# Antibody replacements against Sm protein F

An asparagine lodged in an acidic tail marks this site on fungal Sm protein F. The binder is an antibody Fv. All structures and effects here are computed predictions, and real binding may differ.

Target: MAGGIVAINPKPFLESNKGKALLVKLKWGQEYKGLLQSFDSYMNILLANAEEYMDGNSCGMLGEVLIRCNNVLYIREIDENLMEE

Starting design: VH: DVQLQESGPSLVKPSQTLSLTCSVTGDPRSTRALSWIRKFPGNRLEYMGYVTYKGRTNYNPSLKSRISITRDTSKNQYYLDLNSVTTEDTATYYCANRSLDYWGQGTLVTVSA VL: DIVLTQSPATLSVTPGNSVSLSCRASQSIGDLLHWYQQKSHESPRLLIKFADKLVSGIPSRFSGSGSGTDFTLSINSVETEDFGMYFCQQLVNNPRTFGGGTKLEIK

Modelled complex:
């Protein structure tokens, strides 16, 4: 799925976005928006201050969320001030 | 450039509602979610909460029963209401965007009989 | 709530000397910590994002370090305009709590 995947190596993308707000879209439809706190060598992602979205609607604040890499459809950078867009 | 400015009364009596306005000029994208923060005498800062562009709020649990943060998108203004104030609510009140890189100048509110 | 403890409460320094200010979190917060400066009669100003990322326009004599629970703000060769309050803030959980502050004053 070349068109639906970040074109660069995911590790440099995550390292360049450490501490920035991300949207993580799961294969199952959930989206998580939060601050990139850390990630491991398997590309599992820890988000802080995270909020869950389904179909564009907030499902609530979750705080810290660990996301397993095999559940991820795509990741993109977002602006914390614009999370509802 | 983004500018934020707080306005409202400088003196409020105990048991009344403290009401402040934050007026925003400049780039509205940087301020689509807006926070209120206060600084007490003795230099302690307290994050009070925020409101988003769509009107969703997130409040400090210690204030949840007394606080209301709202927005008028047509005026690009944000409002803080704090009910049932006491002298312990005397502080300088700031508005800031959610990422806290833009702050208003602050307004001192004294709660006194 | 995540508690941030700043030390010392007051730090007296002669301009030209270097100082380090401490912020300790009650639990690990990774590098999700900001540093602010507040001079007398001014609003807080963001200095350092995410423990060590200097904000554009902030003098390079400021730097941040640390992760997890222990964080340091360093000022190399303090200048007279640097006196004032310094606060840390955690970004992991609501409320996004602030530390109690360190007052930097002239010796």
């Amino acid at each position: 799925m070349a068109g639906g995947i970040v074109a660069i190596n995911p590790k440099p993308f995550l390292e360049s976005n450490k501490g920035k707000a991300l949207l993580v879209k799961l294969k199952w439809g959930q989206e998580y928006k939060g601050l990139l706190q850390s990630f491991d060598s398997y590309m599992n992602i820890l988000l802080a201050n995270a909020e869950e979205y389904m179909d564009g609607n907030s499902c609530g604040m979750l705080g810290e969320v660990l996301i397993r890499c095999n559940n991820v459809l795509y990741i993109r950078e977002i602006d914390e001030n614009l999370m509802e867009e | 450039d983004v500018q934020l400015q707080e306005s409202g009364p400088s003196l409020v009596k105990p048991s009344q509602t403290l009401s402040l306005t934050c007026s925003v000029t400049g780039d509205p994208r940087s301020t689509r979610a807006l926070s209120w923060i206060r600084k007490f005498p003795g230099n302690r800062l307290e994050y009070m909460g925020y409101v988003t562009y769509k009107g969703r709020t997130n409040y400090n649990p210690s204030l949840k029963s007394r606080i209301s943060i709202t927005r008028d998108t047509s005026k690009n203004q944000y409002y803080l209401d704090l009910n049932s104030v006491t002298t312990e609510d005397t502080a300088t009140y700031y508005c800031a965007n959610r990422s806290l890189d833009y702050w208003g100048q602050g307004t001192l509110v004294t709660v006194s009989a | 709530d995540i508690v941030l403890t700043q030390s010392p409460a007051t730090l007296s320094v002669t301009p030209g000397n270097s100082v380090s200010l401490s912020c300790r979190a009650s639990q690990s917060i990774g590098d999700l910590l900001h540093w602010y400066q507040q001079k007398s009669h001014e609003s807080p100003r963001l200095l350092i994002k995410f423990a060590d990322k200097l904000v554009s326009g902030i003098p390079s004599r400021f730097s941040g370090s640390g992760s997890g629970t222990d964080f340091t703000l360093s000022i190399n060769s303090v200048e007279t305009e640097d006196f004032g309050m310094y606060f840390c803030q955690q970004l992991v959980n609501n409320p996004r709590t602030f530390g109690g502050g360190t007052k930097l004053e002239i010796k």

HC and LC mark heavy- and light-chain residues, numbered sequentially along each chain; unprefixed residues are the target's. Each mutant is compared with the template, the best design so far, which changes only where stated.

## Mutant 1

Is LC p.Leu91Ile predicted to bind more strongly than the template, or more weakly?

Result: Far more weakly. In CDR-L3, leucine rests against Leu35, whereas isoleucine yields no reliable complex. Both are hydrophobic, so side-chain shape probably matters.

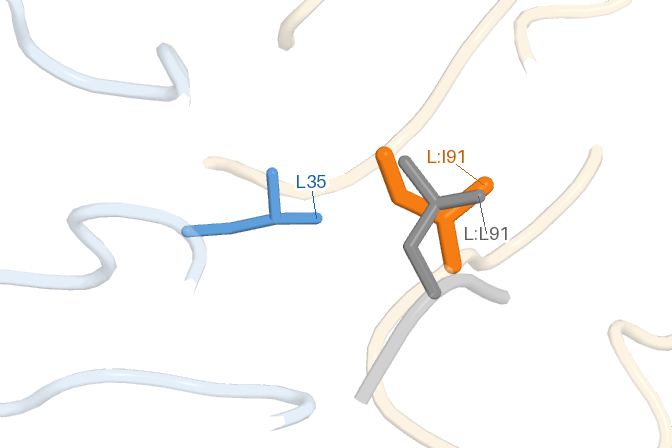
LC p.Leu91Ile beside Leu35, with the old side chain gray, the new orange and the target blue. These views use one predicted model apiece and draw its polar contacts as dashes; some don't hold up in repeat predictions, and the text doesn't count them.

## Mutant 2

Is it true that LC p.Lys53Arg leaves predicted binding unaffected?

Result: Yes, essentially. The CDR-L2 lysine grazes Lys18. Arginine hydrogen-bonds to that residue's backbone and lies against Lys20, but their like charges may offset the gain. HC Arg29 also loses its Glu85 salt bridge.

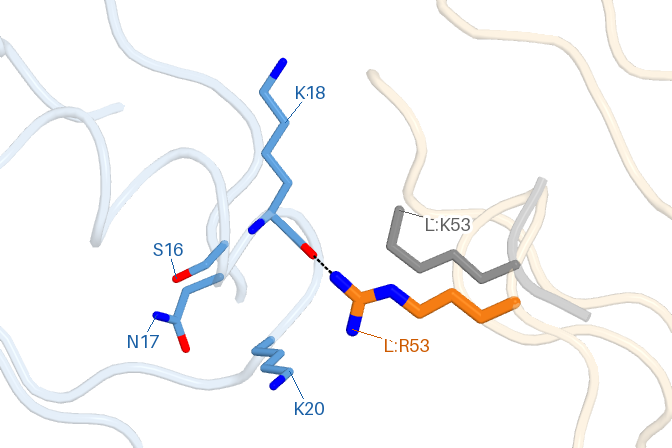
LC p.Lys53Arg near Lys18 and Lys20.

## Mutant 3

Statement: LC p.Val92Lys impairs modelled recognition of the target. True?

Result: Not true; recognition improves, and this becomes the template. Lysine keeps the CDR-L3 backbone hydrogen bond with Asn49 but gives up valine's packing against Ala48 and Glu64. The benefit may be indirect, as HC Ser30 and HC Asn97 now engage Asn81, and LC Asn94 hydrogen-bonds to Asn49.

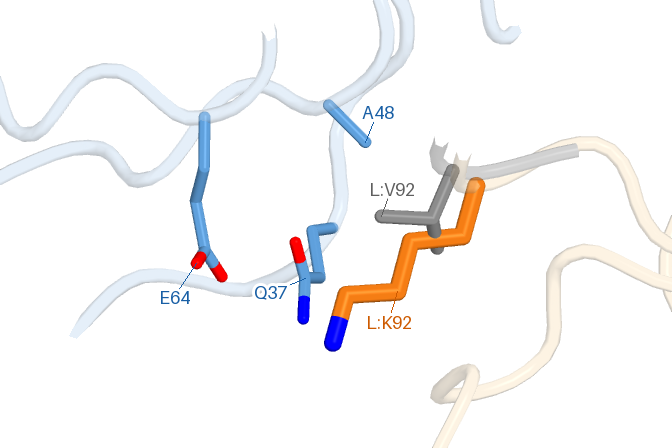
LC p.Val92Lys near Gln37, Ala48 and Glu64.

## Mutant 4

How does LC p.Phe50Gln affect the computed thermodynamic favourability of binding?

Result: It barely changes. The CDR-L2 phenylalanine leans on Lys20, while glutamine settles against Gly19, suggesting that an aromatic ring is dispensable here.

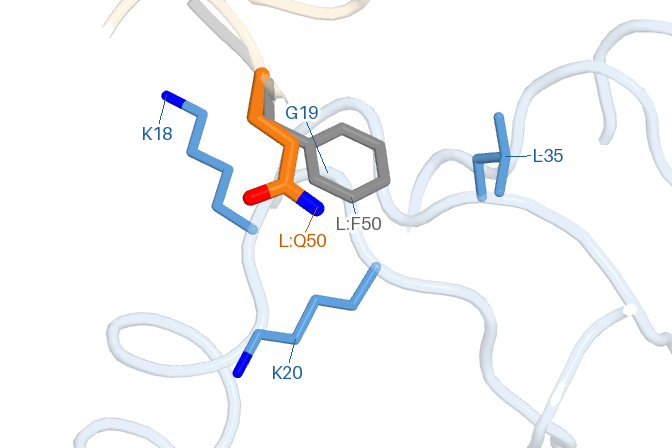
LC p.Phe50Gln beside Gly19 and Lys20.

## Mutant 5

Should HC p.Ser30Arg be expected to give a stronger binder or a weaker one?

Result: A much weaker one. The CDR-H1 serine hydrogen-bonds to Asn81 through its backbone, and the mutant cannot be placed reliably on the target. Arginine has the same backbone, so that contact does not explain the drop.

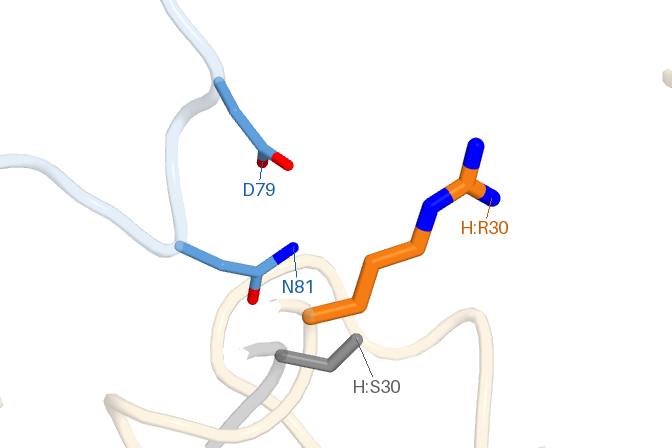
HC p.Ser30Arg near Asp79 and Asn81.

## Mutant 6

Is it true that HC p.Arg32Lys leaves modelled binding unaffected?

Result: No, it drops sharply. This CDR-H1 arginine lies against Leu82 and forms a salt bridge with Glu85. Lysine keeps the charge yet gives no dependable complex, which suggests a need for arginine's reach or flat guanidinium group.

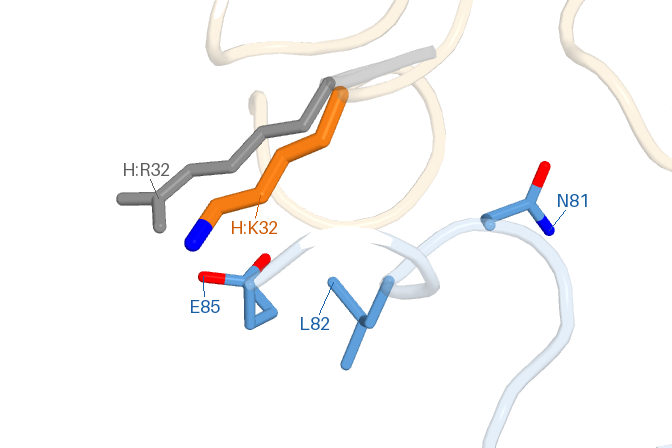
HC p.Arg32Lys beside Leu82 and Glu85.

## Mutant 7

Statement: LC p.Asp31Ser, p.Lys53Glu and p.Val55Glu together impair predicted recognition. True?

Result: Not true; it stays steady. None of the old residues makes a lasting contact. LC Ser31 brushes Lys18, LC Glu53 pairs with Lys20, and LC Glu55 stays unengaged. LC Asp52 gains a salt bridge with Lys18, while HC Ser30 loses its Asn81 bond, so gains and losses may cancel.

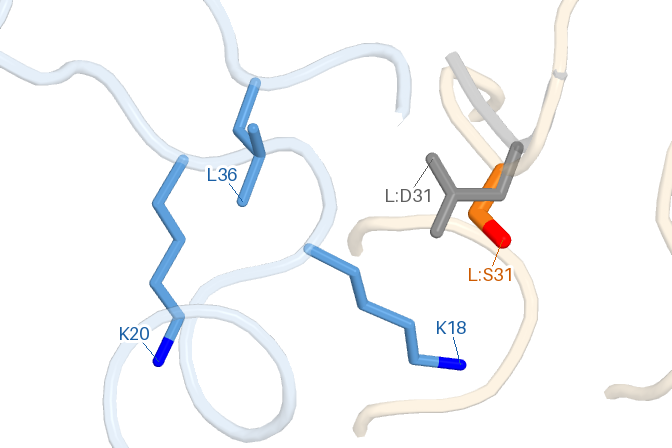
LC p.Asp31Ser near Lys18, Lys20 and Leu36.

## Mutant 8

How does LC p.Lys92Arg affect the predicted favourability of binding?

Result: It goes down steeply. Lysine shares a backbone hydrogen bond with Asn49, while arginine leaves no credible bound arrangement. Since valine also fits here, arginine's bulkier tip may be responsible, though the contacts do not establish this.

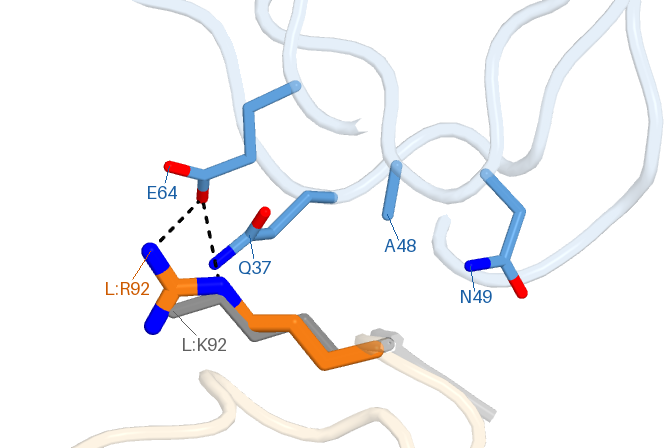
LC p.Lys92Arg near Asn49 and Glu64.

## Mutant 9

Which better describes LC p.Phe50Arg: a stronger predicted binder or a weaker one?

Result: A far weaker one. Phenylalanine contacts Lys20, and with arginine no convincing complex emerges. Neutral glutamine is tolerated, so a positive charge at this spot may be repelled by the target's lysines.

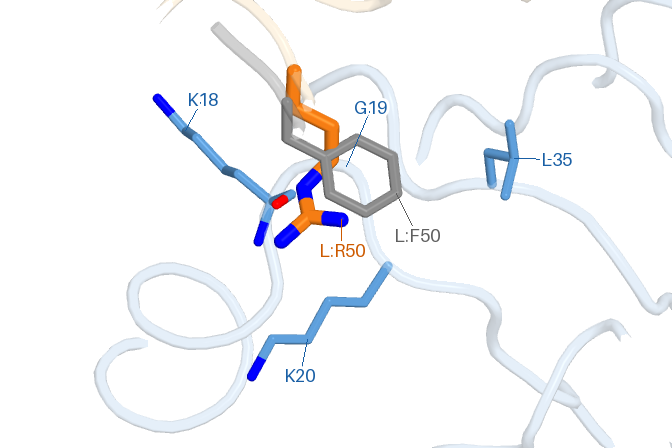
LC p.Phe50Arg near Lys18, Gly19 and Lys20.

## Mutant 10

Is it true that HC p.Ser30Arg, HC p.Lys54Arg and LC p.Asp31Ile together leave computed binding unaffected?

Result: Yes, essentially. HC Arg30 trades the Asn81 bond for a salt bridge with Asp79. HC Arg54 keeps lysine's Gly56 and Glu84 contacts and adds hydrogen bonds to Asn57 and the Glu84 backbone. LC Ile31 newly meets Lys18, while LC Lys92 loses its Asn49 bond. Why HC Arg30 is tolerated here but not alone is unclear.

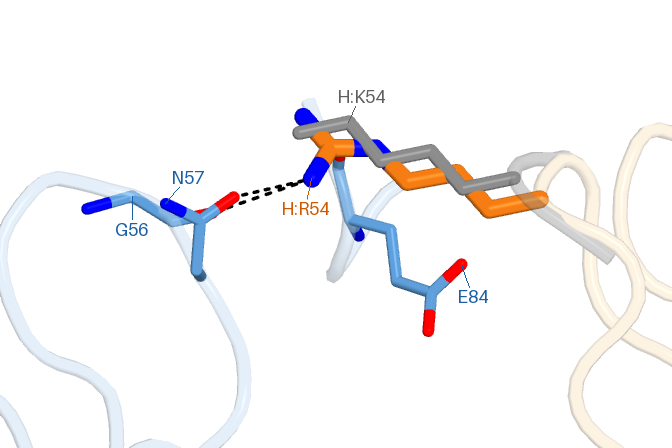
HC p.Lys54Arg beside Gly56, Asn57 and Glu84.

## Mutant 11

Statement: LC p.Asp31Ile alone impairs predicted recognition. True?

Result: Not true; recognition improves, and this becomes the template. The CDR-L1 aspartate has no stable partner, whereas isoleucine nestles against Lys18. Lysine's long hydrocarbon stem plausibly offers it a nonpolar surface.

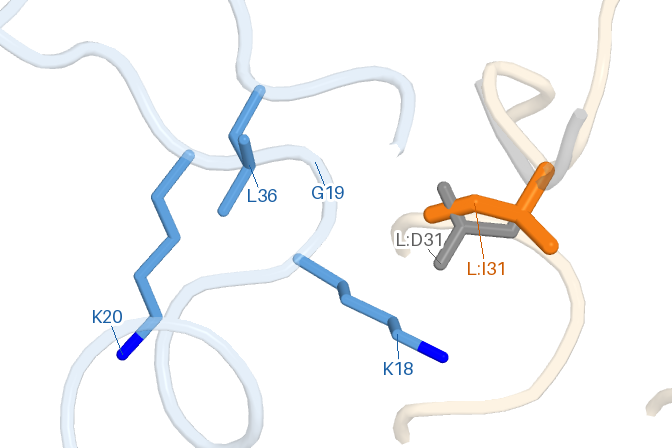
LC p.Asp31Ile near Lys18, Gly19 and Lys20.

## Mutant 12

How does HC p.Arg32Glu affect the modelled favourability of binding?

Result: It falls greatly. Glutamate still touches Leu82 but forfeits the Glu85 salt bridge, and HC Arg29 slips off Leu82. Repulsion from the acidic tail probably contributes, although the lysine mutant suggests that positive charge alone is insufficient.

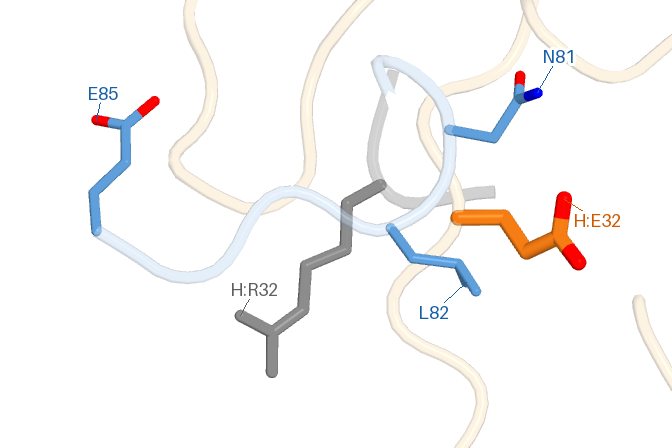
HC p.Arg32Glu beside Leu82 and Glu85.

## Mutant 13

Is HC p.Arg98Trp predicted to make a stronger binder or a weaker one?

Result: A much weaker one. The CDR-H3 arginine lies along Glu80, pairs with its charge, and hydrogen-bonds to Asn81 through its own backbone. Tryptophan gives no trustworthy complex, perhaps because a bulky, neutral ring suits this polar spot poorly.

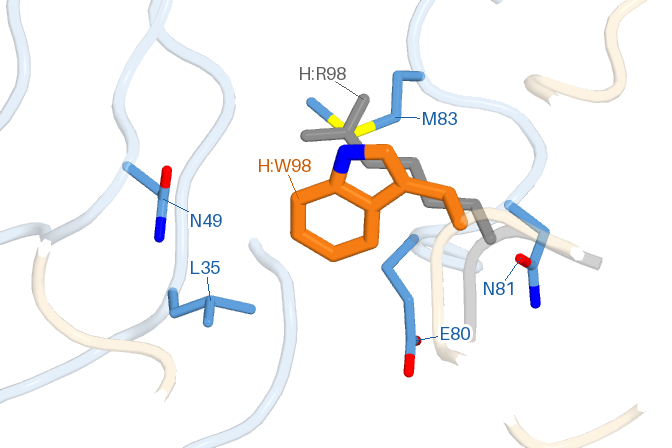
HC p.Arg98Trp near Asn49, Glu80 and Asn81.

## Mutant 14

Is it true that HC p.Ala33Ile, HC p.Ser99Thr and LC p.Lys53Arg together leave predicted binding unaffected?

Result: No, it rises, and all three enter the template. HC Ile33 touches Asn81 as alanine does, and HC Thr99 adds packing to serine's hydrogen bonds with it. LC Arg53 gains a bond to the Lys18 backbone, close to positive Lys20. Three contacts lapse: HC Lys54 with Gly56, HC Asn97 with Asn81, and HC Arg98's salt bridge with Glu80. A snugger fit around Asn81 may outweigh these losses, but no single replacement can be credited.

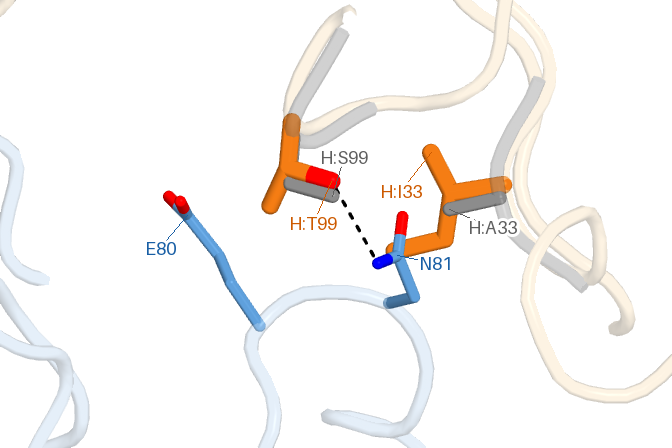
HC p.Ser99Thr and p.Ala33Ile beside Glu80 and Asn81.

## Mutant 15

Statement: HC p.Thr52Phe, LC p.Arg53Met and LC p.Asn94Tyr together impair modelled recognition. True?

Result: True, severely. The replacements remove hydrogen bonds to Glu84, the Lys18 backbone and Asn49, respectively. HC Arg29 and HC Arg56 also lose their salt bridges to Glu85 and Glu84. Contacts gained with Glu80 and Asn49 apparently cannot compensate, and each replacement's share is unknown.

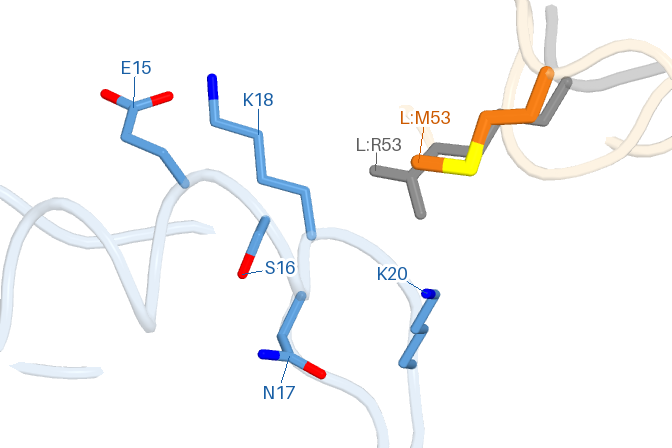
LC p.Arg53Met near Lys18 and Lys20.

## Mutant 16

How does LC p.Arg53Gln affect the computed favourability of binding?

Result: It is essentially unaffected. Glutamine preserves the hydrogen bond to the Lys18 backbone without placing a positive charge beside Lys20, so that charge seems to matter little overall.

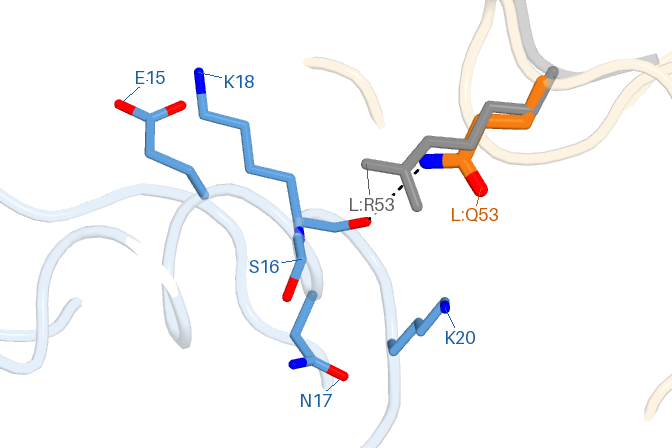
LC p.Arg53Gln near Lys18 and Lys20.

## Mutant 17

Do HC p.Thr52Ala, LC p.Arg53Lys and LC p.Asn93Thr together give a stronger predicted binder or a weaker one?

Result: A weaker one. HC Ala52, in CDR-H2, still touches Glu84 but lacks the hydroxyl that bonds to it. LC Lys53 lets go of Lys18, and LC Thr93 only skims Asn49, as asparagine does. HC Arg29 loses its Glu85 bridge and HC Lys54 its Glu84 packing. A looser hold on the tail is a plausible cause, though it is not isolated.

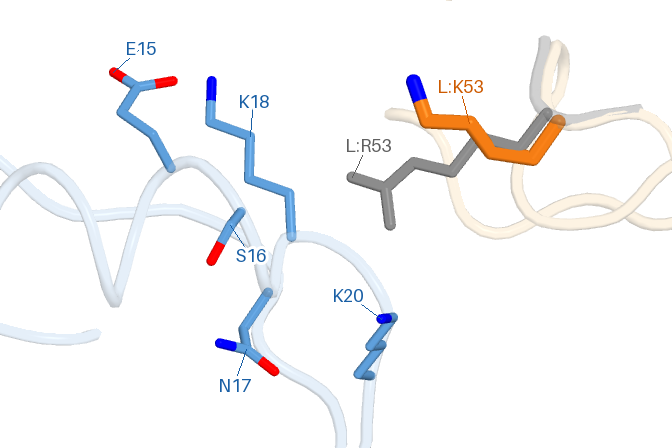
LC p.Arg53Lys near Lys18 and Lys20.

## Mutant 18

Is it true that HC p.Lys54Arg alone leaves predicted binding unaffected?

Result: Yes, essentially. Arginine retains the CDR-H2 lysine's contacts with Glu84 and adds hydrogen bonds to the Gly56 and Glu84 backbones. These may merely replace bonds to water.

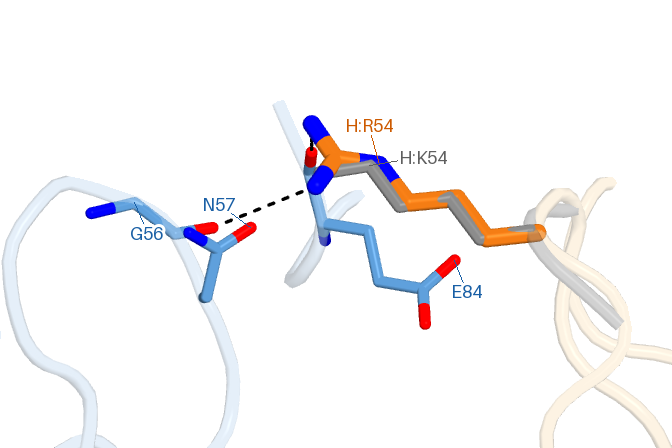
HC p.Lys54Arg near Gly56, Asn57 and Glu84.

## What the target wants

The best design is mutant 14, predicted to bind far better than the start. It carries HC p.Ala33Ile and p.Ser99Thr with LC p.Asp31Ile, p.Lys53Arg and p.Val92Lys.

Final design: VH: DVQLQESGPSLVKPSQTLSLTCSVTGDPRSTRILSWIRKFPGNRLEYMGYVTYKGRTNYNPSLKSRISITRDTSKNQYYLDLNSVTTEDTATYYCANRTLDYWGQGTLVTVSA VL: DIVLTQSPATLSVTPGNSVSLSCRASQSIGILLHWYQQKSHESPRLLIKFADRLVSGIPSRFSGSGSGTDFTLSINSVETEDFGMYFCQQLKNNPRTFGGGTKLEIK

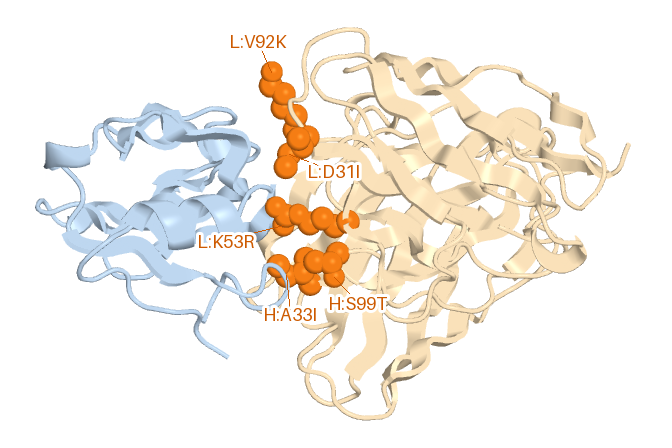
The final complex, with the target pale blue, the binder pale orange and changed side chains as orange spheres.

The predictions favour arginines facing the acidic tail, especially HC Arg32 and HC Arg98, alongside the untested HC Arg29, HC Arg56 and LC Arg96. Combined replacements suggest keeping HC Ile33 and HC Thr99 around Asn81, and the hydrogen bonds from HC Thr52 to Glu84 and LC Asn94 to Asn49.

On the light chain, they favour nonpolar packing by LC Leu91 on Leu35 and LC Ile31 on Lys18. They also favour LC Lys92, which pairs with Glu64 in the final complex, while LC position 53 accepts several polar side chains.

They disfavour lysine or glutamate at HC 32, tryptophan at HC 98, arginine alone at HC 30, isoleucine at LC 91, and arginine at LC 50 or 92. Even conservative replacements can be costly here, and extra hydrogen bonds need not improve predicted binding.